The target is the carrier domain of highly reducing polyketide synthase 19 from Pyricularia oryzae: AVAAQALELVADKFSNLVLVPRDRLDLLRPLSDVGVDSMLAAEFRGWIYQQLKVNVPYLTMLASTTTLTMLSELIAGKL

We start from this antibody Fv: VH: QVQLQESGAEVMKPGASVKISCKATGYTFTDDETEWMKQRPGGGLEYIGEILPIAGDTYYNEKFKGKATFTADTSSNTAYMQLSSLTSEDSAVYYCARTGIDGYYWGQGTTLTVSS VL: DIELTQSPATLSVTPGDSVSLSCRASQSIGSQLHWYQQKSHEPPRLLIKYADELESGIPSRFSGSGSGTDFTLSINSVETEDFGMYFCGQDYDLPLTFGGGTKLEIK

Computed backbone of the complex, before any changes:
Amino acid sequence: AVAAQALELVADKFSNLVLVPRDRLDLLRPLSDVGVDSMLAAEFRGWIYQQLKVNVPYLTMLASTTTLTMLSELIAGKL
Amino acid sequence: QVQLQESGAEVMKPGASVKISCKATGYTFTDDETEWMKQRPGGGLEYIGEILPIAGDTYYNEKFKGKATFTADTSSNTAYMQLSSLTSEDSAVYYCARTGIDGYYWGQGTTLTVSS
Amino acid sequence: DIELTQSPATLSVTPGDSVSLSCRASQSIGSQLHWYQQKSHEPPRLLIKYADELESGIPSRFSGSGSGTDFTLSINSVETEDFGMYFCGQDYDLPLTFGGGTKLEIK
């Protein structure tokens, strides 16, 4: 539903940012484990706000437990 | 609405440690971040750092590494900042703020006076 | 660290005047610049988020503009309750940083 739609948007953008094909993304691996640096995090947070008007705080995005699935659920809960 | 209640004013001697608390009441997100700020009299705001309680992740501004230590208790929705080895330079008002996905909430501030 | 430079340091005006406050970032921060008002012995109060979005409950005489490195807070027809300190702050990257402030005072 809303969470699944959010996941598709967020995962598609993330795929482009980290240059990993959409079908090779691990939706259950924390973003911090794939080596996302502060510049990528800042760009992703900015895009999410511009597209969806949801503020994702910095530590929330890079927390040791935050996956694309969890991020998408968090965003969907604010839509 | 979320309301942030900080612990009361403190008067401390140089060399001591102090622990300031910040409790959210009203509405609570378990994954709220807590930021800590310092403001000396007549001065601007300085960011000390922040904690994400549910994951335990922290970030410390380099200027405050070794000075500040963050902890949190998710069951009581309370964040803590400990300041160690106090000097007169630590005399300031300390604010907590909680960043929700849809806004910022600030505590009323805790005045710390370090006098010899 | 991203430096925010506010100008002027002090702005002396008469109620009814219109004013503009400047905040300049040392690198592009997109629109992730927020404006705060602070009165004596009070915590900061958010006025404008994301450069130009008026926070709920803030009078419409406040407005913001800018993106990238140059940002402006405008107050149309200053009222007596508007006197105090104004800070810009950015959350584009850690550490969070704030400008040095502009004091708005009665002439």

Numbering runs sequentially along each chain, rather than by an antibody scheme. Binder residues are marked VH or VL, and unmarked residues are the target's.

The site centres on the stretch from Lys53 to Thr65, flanked by helical residues that include Ala42, Arg45, Tyr49, Leu74 and Lys78. At the start, VH gathers around Leu59 and reaches Leu74 and Lys78, while VL covers Arg45, Tyr49 and Asn55. All structures and outcomes are computed rather than measured, with each effect judged by comparing predicted interfaces. Each design is built on the current lead and compared with it, and only replacements in a design that ranks higher carry forward.

## Design 1: VH 101, VL 53

We begin with VH Ile101 to Gln in CDR-H3 and VL Glu53 to Phe in CDR-L2. Computed binding goes down sharply. The isoleucine lies against Leu74 and Lys78, while the glutamate hydrogen-bonds to Tyr49 and pairs with Lys53. The variant has no reliable pose. Losing either a nonpolar contact or a charge pair could be responsible.

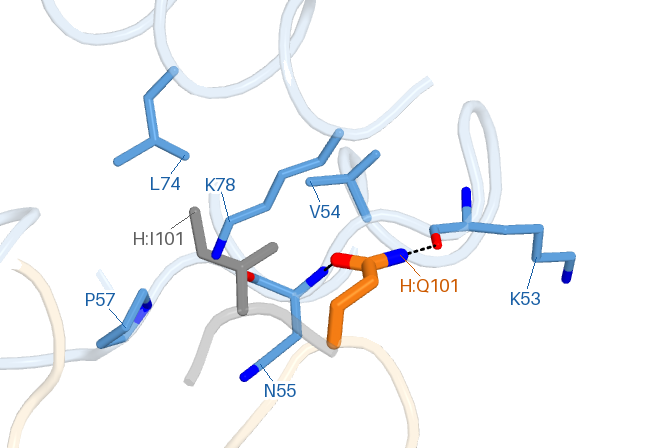
VH Ile101 to Gln near Val54, Leu74 and Lys78, with the old side chain gray, the new one orange and target residues blue. In every panel, a dashed line is a polar contact in that particular model; the discussion ignores those that don't recur across predictions.

## Design 2: VL 50

VL Tyr50 to Leu, in CDR-L2, is predicted to destabilize the complex greatly. The tyrosine rests against Tyr49 and hydrogen-bonds to Asn55. With leucine, the binder cannot be placed with confidence, suggesting that a branched aliphatic group substitutes poorly for a ring here.

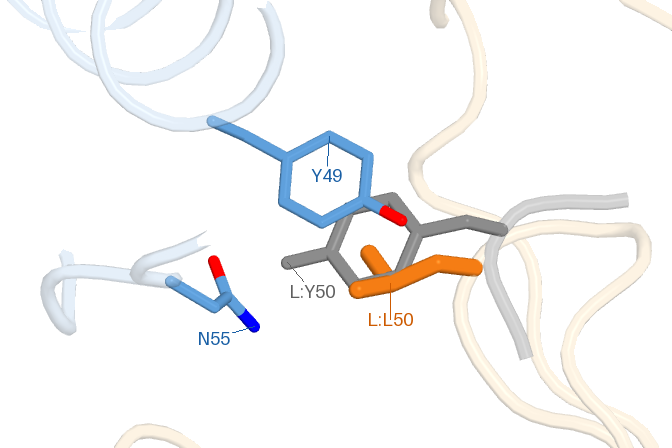
VL Tyr50 to Leu beside Tyr49 and Asn55.

## Design 3: VH 29, VL 91

Next come VH Phe29 to Tyr in CDR-H1 and VL Asp91 to Asn in CDR-L3. The design ranks higher and becomes the current lead. The tyrosine meets Leu74, where phenylalanine has no consistent contact. The neutral asparagine gives up the salt bridge to Arg45, but its backbone still bonds to that residue. We cannot tell which replacement brings the gain.

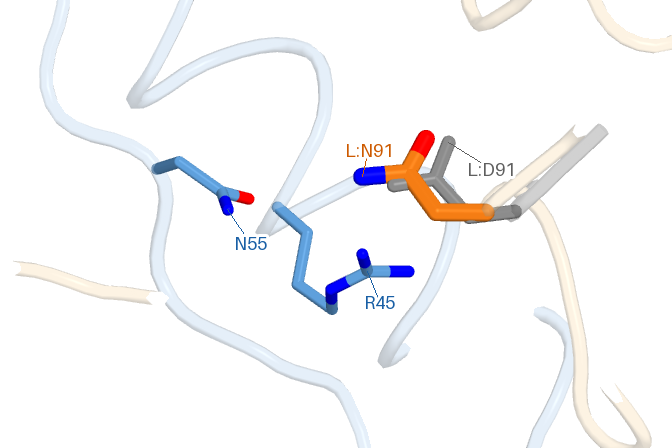
VL Asp91 to Asn with Arg45 and Asn55.

## Design 4: VL 50

With VL Tyr50 to Met, computed binding goes down. Methionine keeps the contact with Tyr49 but loses the link to Asn55. Perhaps this position needs a side chain that engages both the aromatic neighbour and the polar one.

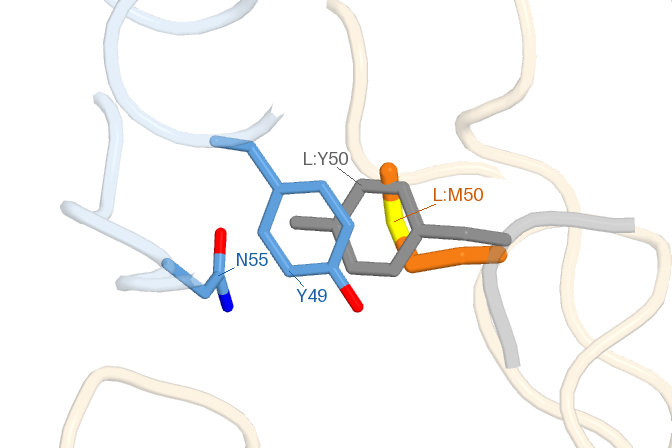
VL Tyr50 to Met next to Tyr49 and Asn55.

## Design 5: VL 91 and 92

In CDR-L3, VL Asn91 to Leu and VL Tyr92 to Asn leave computed binding about level, so the current lead stays. Both backbone bonds to Arg45 disappear as the pose shifts. VH loses its contacts with the Thr60 backbone and Ala63, plus packing on Lys78, but gains others at Tyr58 and Asn55. The trades appear to cancel.

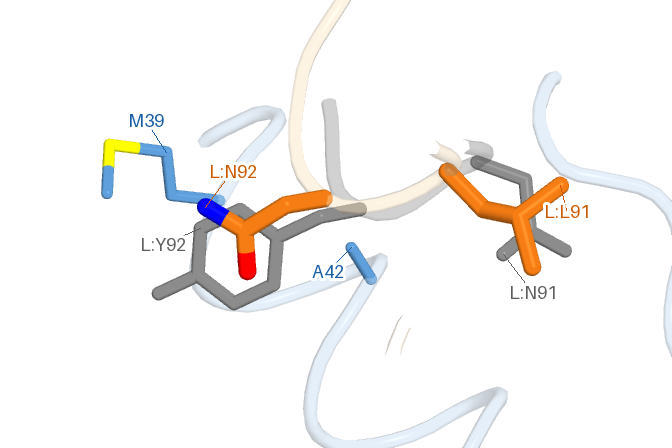
VL Asn91 to Leu and VL Tyr92 to Asn near Met39 and Ala42, with the old binder overlaid on the new pose.

## Design 6: VH 29, 50 and 102

Now each VH loop changes: VH Tyr29 to Trp, VH Glu50 to Trp and VH Asp102 to Leu. This design ranks far lower. In the current lead, these positions respectively touch Leu74, touch Leu59 and form a salt bridge with Lys78. No dependable pose emerges afterward. Crowding by two large rings and the lost charge are both plausible causes.

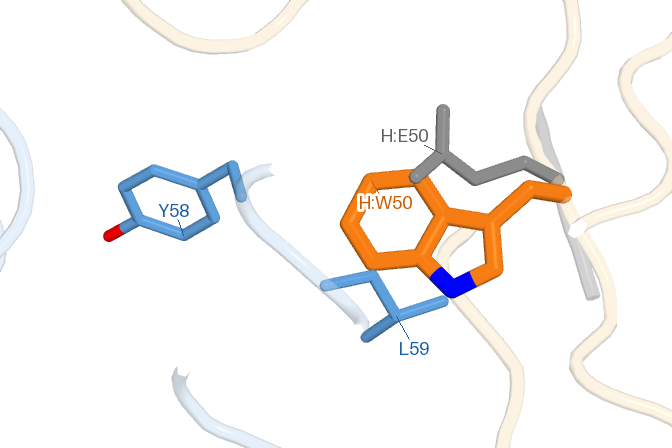
VH Glu50 to Trp near Tyr58 and Leu59, with the variant overlaid on the earlier pose.

## Design 7: VH 57

VH Asp57 to Tyr, in CDR-H2, sends computed binding steeply down. Both residues contact Ala63 and bond to the Ser64 backbone. Tyrosine adds further contacts with Ser64 but leaves Leu59, and across the interface VL Tyr92 loses its backbone bond to Arg45. The larger side chain may disturb the wider fit despite its local gains.

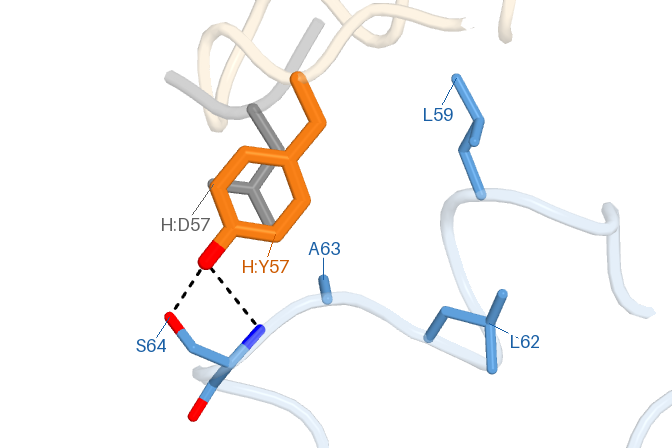
VH Asp57 to Tyr among Leu59, Leu62, Ala63 and Ser64.

## Design 8: VH 33

In CDR-H1, VH Glu33 to His is predicted to destabilize the complex severely. Glutamate hydrogen-bonds to the Thr60 side chain and to the backbone at both Leu59 and Thr60. Histidine keeps only the Thr60 bonds, and VH Leu52 comes away from Leu59. A flexible carboxylate probably suits this cluster of hydrogen-bond donors better than a ring does.

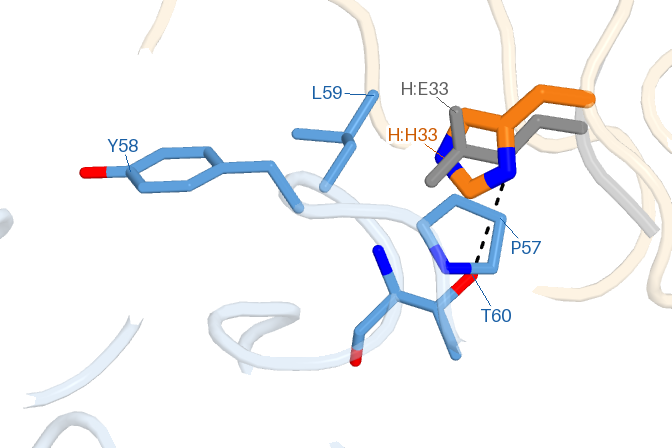
VH Glu33 to His against Pro57, Tyr58, Leu59 and Thr60.

## Design 9: VH 29 and 104, VL 32

Here we combine VH Tyr29 to Phe, VH Tyr104 to Arg in CDR-H3 and VL Gln32 to Leu in CDR-L1. The result ranks much lower. Beforehand, VH Tyr29 contacts Leu74, VH Tyr104 grazes Asn55, and VL Gln32 brushes the helix around Arg45. The variant's pose is too uncertain for contacts to explain the drop.

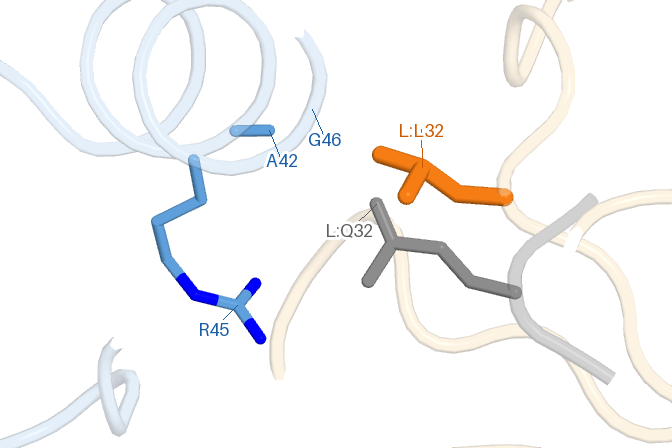
VL Gln32 to Leu near Ala42, Arg45 and Gly46.

## Design 10: VL 92

VL Tyr92 to Glu lowers computed binding. Tyrosine sits against Ala42 and bonds to Arg45 through its backbone. Glutamate only skims those residues and Tyr58, and VH Asp57 loses Ala63. You might expect an acid near Arg45 to form a salt bridge, but none appears. The ring may help to seat this loop.

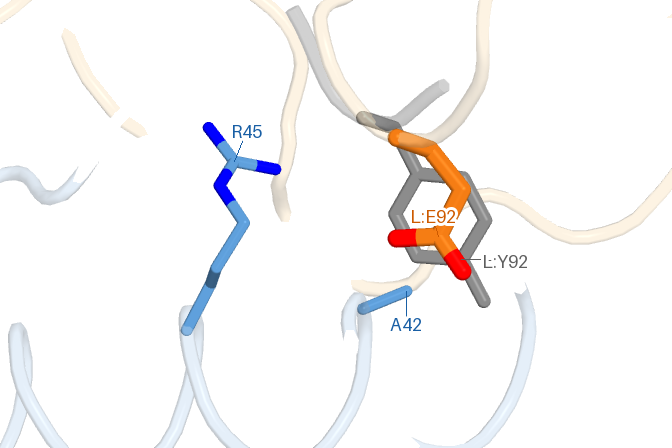
VL Tyr92 to Glu beside Ala42 and Arg45.

## Design 11: VH 59 and 99, VL 91

Take VH Tyr59 to Trp in CDR-H2, VH Thr99 to Glu in CDR-H3 and VL Asn91 to Val. Together they rank lower. VH position 59 still only grazes Leu59, and the glutamate trades a backbone bond to Asn55 for a side-chain bond and packing. Valine keeps its backbone bond to Arg45, but neighbouring VL Tyr92 loses its own, which may contribute.

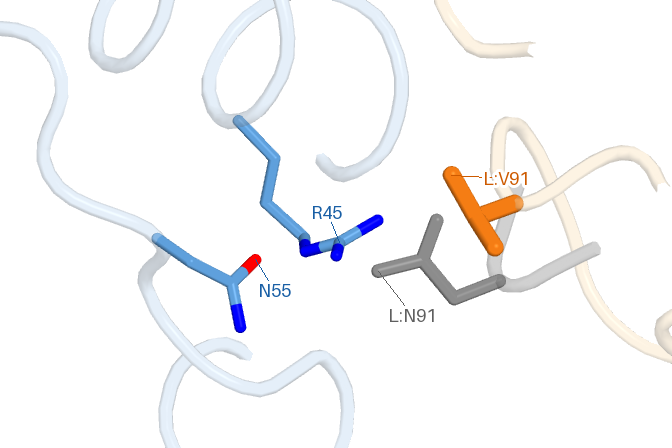
VL Asn91 to Val with Arg45 and Asn55.

## Design 12: VH 101

VH Ile101 to Trp is predicted to stabilize the complex, and this design becomes the current lead. Isoleucine contacts Val54, Leu74 and Lys78. Tryptophan keeps those, extends to Val56, Pro57 and Thr60, and adds a backbone-to-backbone hydrogen bond with Asn55. Its broad ring seems to fill a largely nonpolar patch that isoleucine only partly covers.

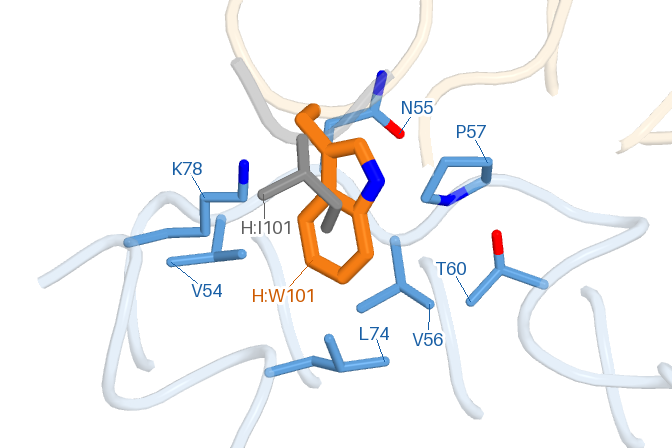
VH Ile101 to Trp among Val54, Asn55, Val56, Pro57, Thr60, Leu74 and Lys78.

## Design 13: VH 58, VL 50 and 91

Now consider VH Thr58 to Trp in CDR-H2, VL Tyr50 to His and VL Asn91 to Asp. Computed binding goes up, and all three carry forward. The tryptophan, like threonine, only brushes Leu59. Histidine lies against Tyr49 and Asn55, without tyrosine's hydrogen bond. Asn55 now bonds to VL Asp91 and VH Asp102, while losing its bond to the VH Thr99 backbone. This rearranged polar network may explain the gain, though this design isolates no single replacement.

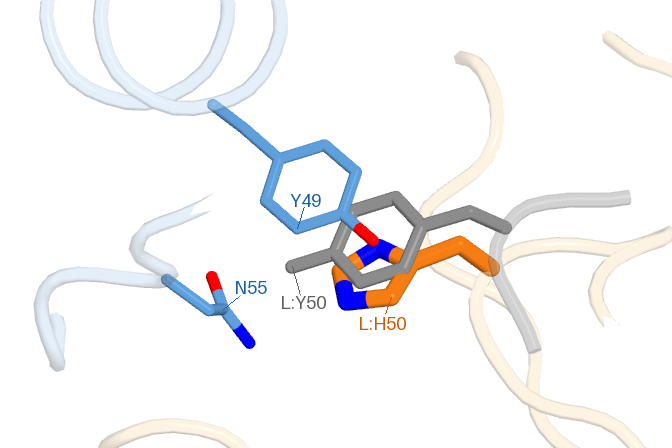
VL Tyr50 to His beside Tyr49 and Asn55.

## Design 14: VH 57 and 101, VL 50

VH Asp57 to Thr, VH Trp101 to Thr and VL His50 to Gly rank far lower together. The old residues engage three separate areas: the Ala63 loop, the patch around Val54, and Tyr49 with Asn55. No trustworthy pose remains, plausibly because removing two rings strips away so much contact surface.

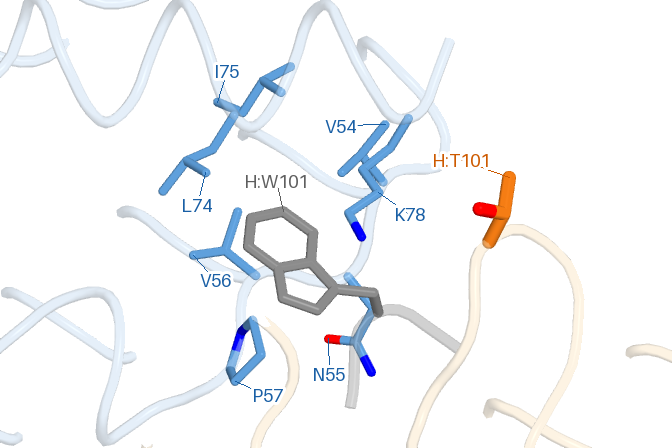
VH Trp101 to Thr near Val54, Pro57, Leu74 and Lys78, with the variant overlaid on the earlier pose.

## Design 15: VH 32 and 57

With VH Asp32 to Tyr in CDR-H1 and VH Asp57 to Tyr, computed binding falls a long way. VH Tyr32 gains a hydrogen bond to Lys78, while VH Tyr57 spreads over Leu59, Leu62 and Ala63 but drops the Ser64 bond. Elsewhere, VL Asp91 gains a salt bridge to Arg45, but VH Asp102 leaves Asn55 and VH Tyr29 leaves Lys78. As in design 7, tyrosine at VH 57 accompanies distant losses.

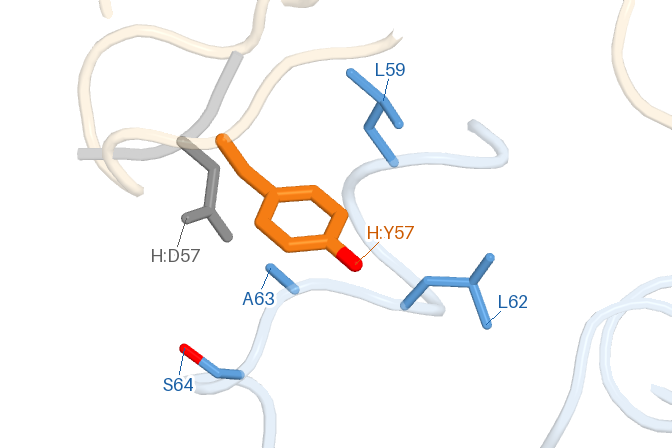
VH Asp57 to Tyr with Leu59, Leu62, Ala63 and Ser64.

## Design 16: VH 31 and 104, VL 91

VH Asp31 to Ile in CDR-H1, VH Tyr104 to His and VL Asp91 to Gln are predicted to destabilize the complex. The VH positions lose only glancing contacts with Leu74 and Asn55, and glutamine keeps the bonds to Arg45 and Asn55. The contacts offer no clear explanation.

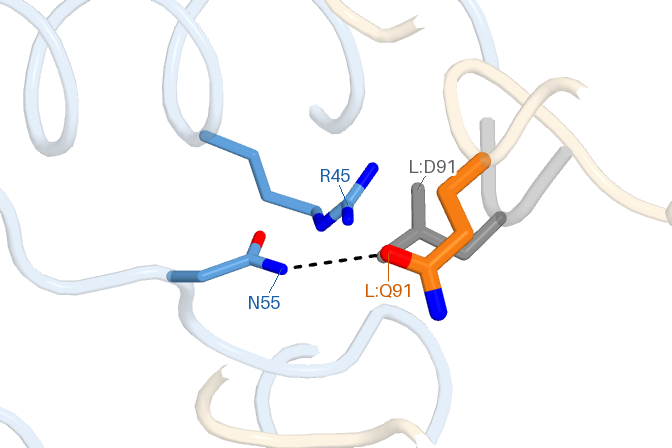
VL Asp91 to Gln near Arg45 and Asn55.

## Design 17: VH 31 and 33

Within CDR-H1, VH Asp31 to Phe and VH Glu33 to Phe bring computed binding down sharply. VH Phe31 finds no steady partner. VH Phe33 retains only Pro57, as its ring cannot supply glutamate's hydrogen bonds to Thr60. The pose shifts, separating VH Leu52 from Leu59 and VH Tyr29 from Lys78. Given design 8, the missing glutamate is a likely contributor.

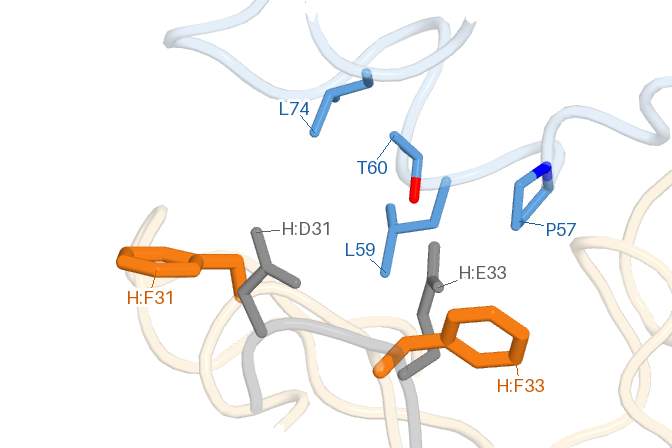
VH Asp31 to Phe and VH Glu33 to Phe with Pro57, Leu59, Thr60 and Leu74.

## Design 18: VL 50

VL His50 to Tyr restores the starting residue, and the design ranks lower. Tyrosine regains its hydrogen bond to Asn55, VL Asp91 pairs with Arg45, and VH Leu52 reaches Thr60. However, VH Asp102 loses Asn55 and VH Tyr29 loses Lys78. This isolates a benefit from histidine in this background, perhaps because its smaller ring lets VH Asp102 reach Asn55.

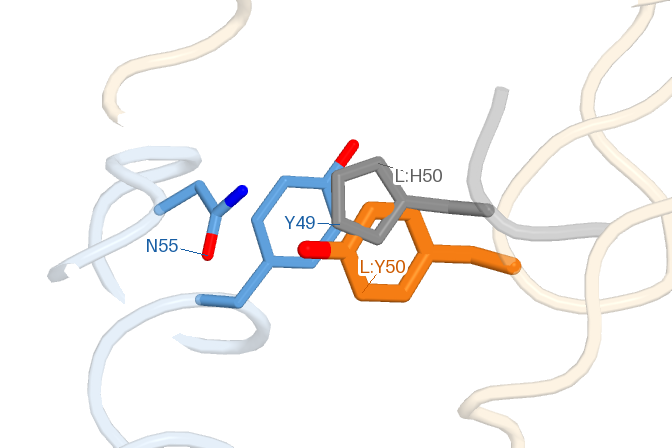
VL His50 to Tyr against Tyr49 and Asn55.

## What the predictions favor

The best design overall is design 13: VH: QVQLQESGAEVMKPGASVKISCKATGYTYTDDETEWMKQRPGGGLEYIGEILPIAGDWYYNEKFKGKATFTADTSSNTAYMQLSSLTSEDSAVYYCARTGWDGYYWGQGTTLTVSS VL: DIELTQSPATLSVTPGDSVSLSCRASQSIGSQLHWYQQKSHEPPRLLIKHADELESGIPSRFSGSGSGTDFTLSINSVETEDFGMYFCGQDYDLPLTFGGGTKLEIK

It ranks far above the start and has a confidently predicted interface. It carries VH Phe29 to Tyr, VH Thr58 to Trp, VH Ile101 to Trp and VL Tyr50 to His, with VL 91 back at aspartate. The individual value of the first two remains unresolved.

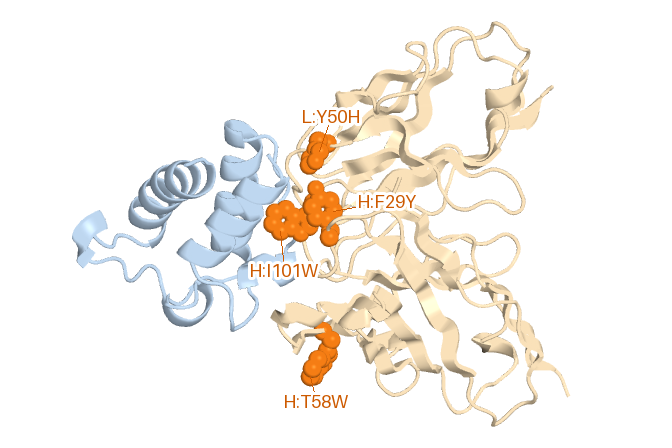
The whole final complex, with the target pale blue, the binder pale orange and side chains that differ from the start as orange spheres.

So what does this target want? The predictions favor a large aromatic residue at VH 101, covering the patch from Val54 and Pro57 to Leu74. They favor glutamate at VH 33 for bonding to Thr60, and compact aspartate at VH 57 beside Ser64, with VH Glu50 and VH Leu52 against Leu59.

At VL 50, they favor a polar ring that meets both Tyr49 and Asn55, with histidine preferred in the final setting, where VL Asp91 and VH Asp102 also bond to Asn55. VL Glu53 pairs with Lys53, and VL Tyr92 covers Ala42. The CDR-L3 backbone holds Arg45, and a salt bridge there appears dispensable.

The predictions argue against rings at VH 33, tyrosine at VH 57, aliphatic side chains at VL 50 and glutamate at VL 92. They also caution against gaining a local contact at the cost of others across the interface.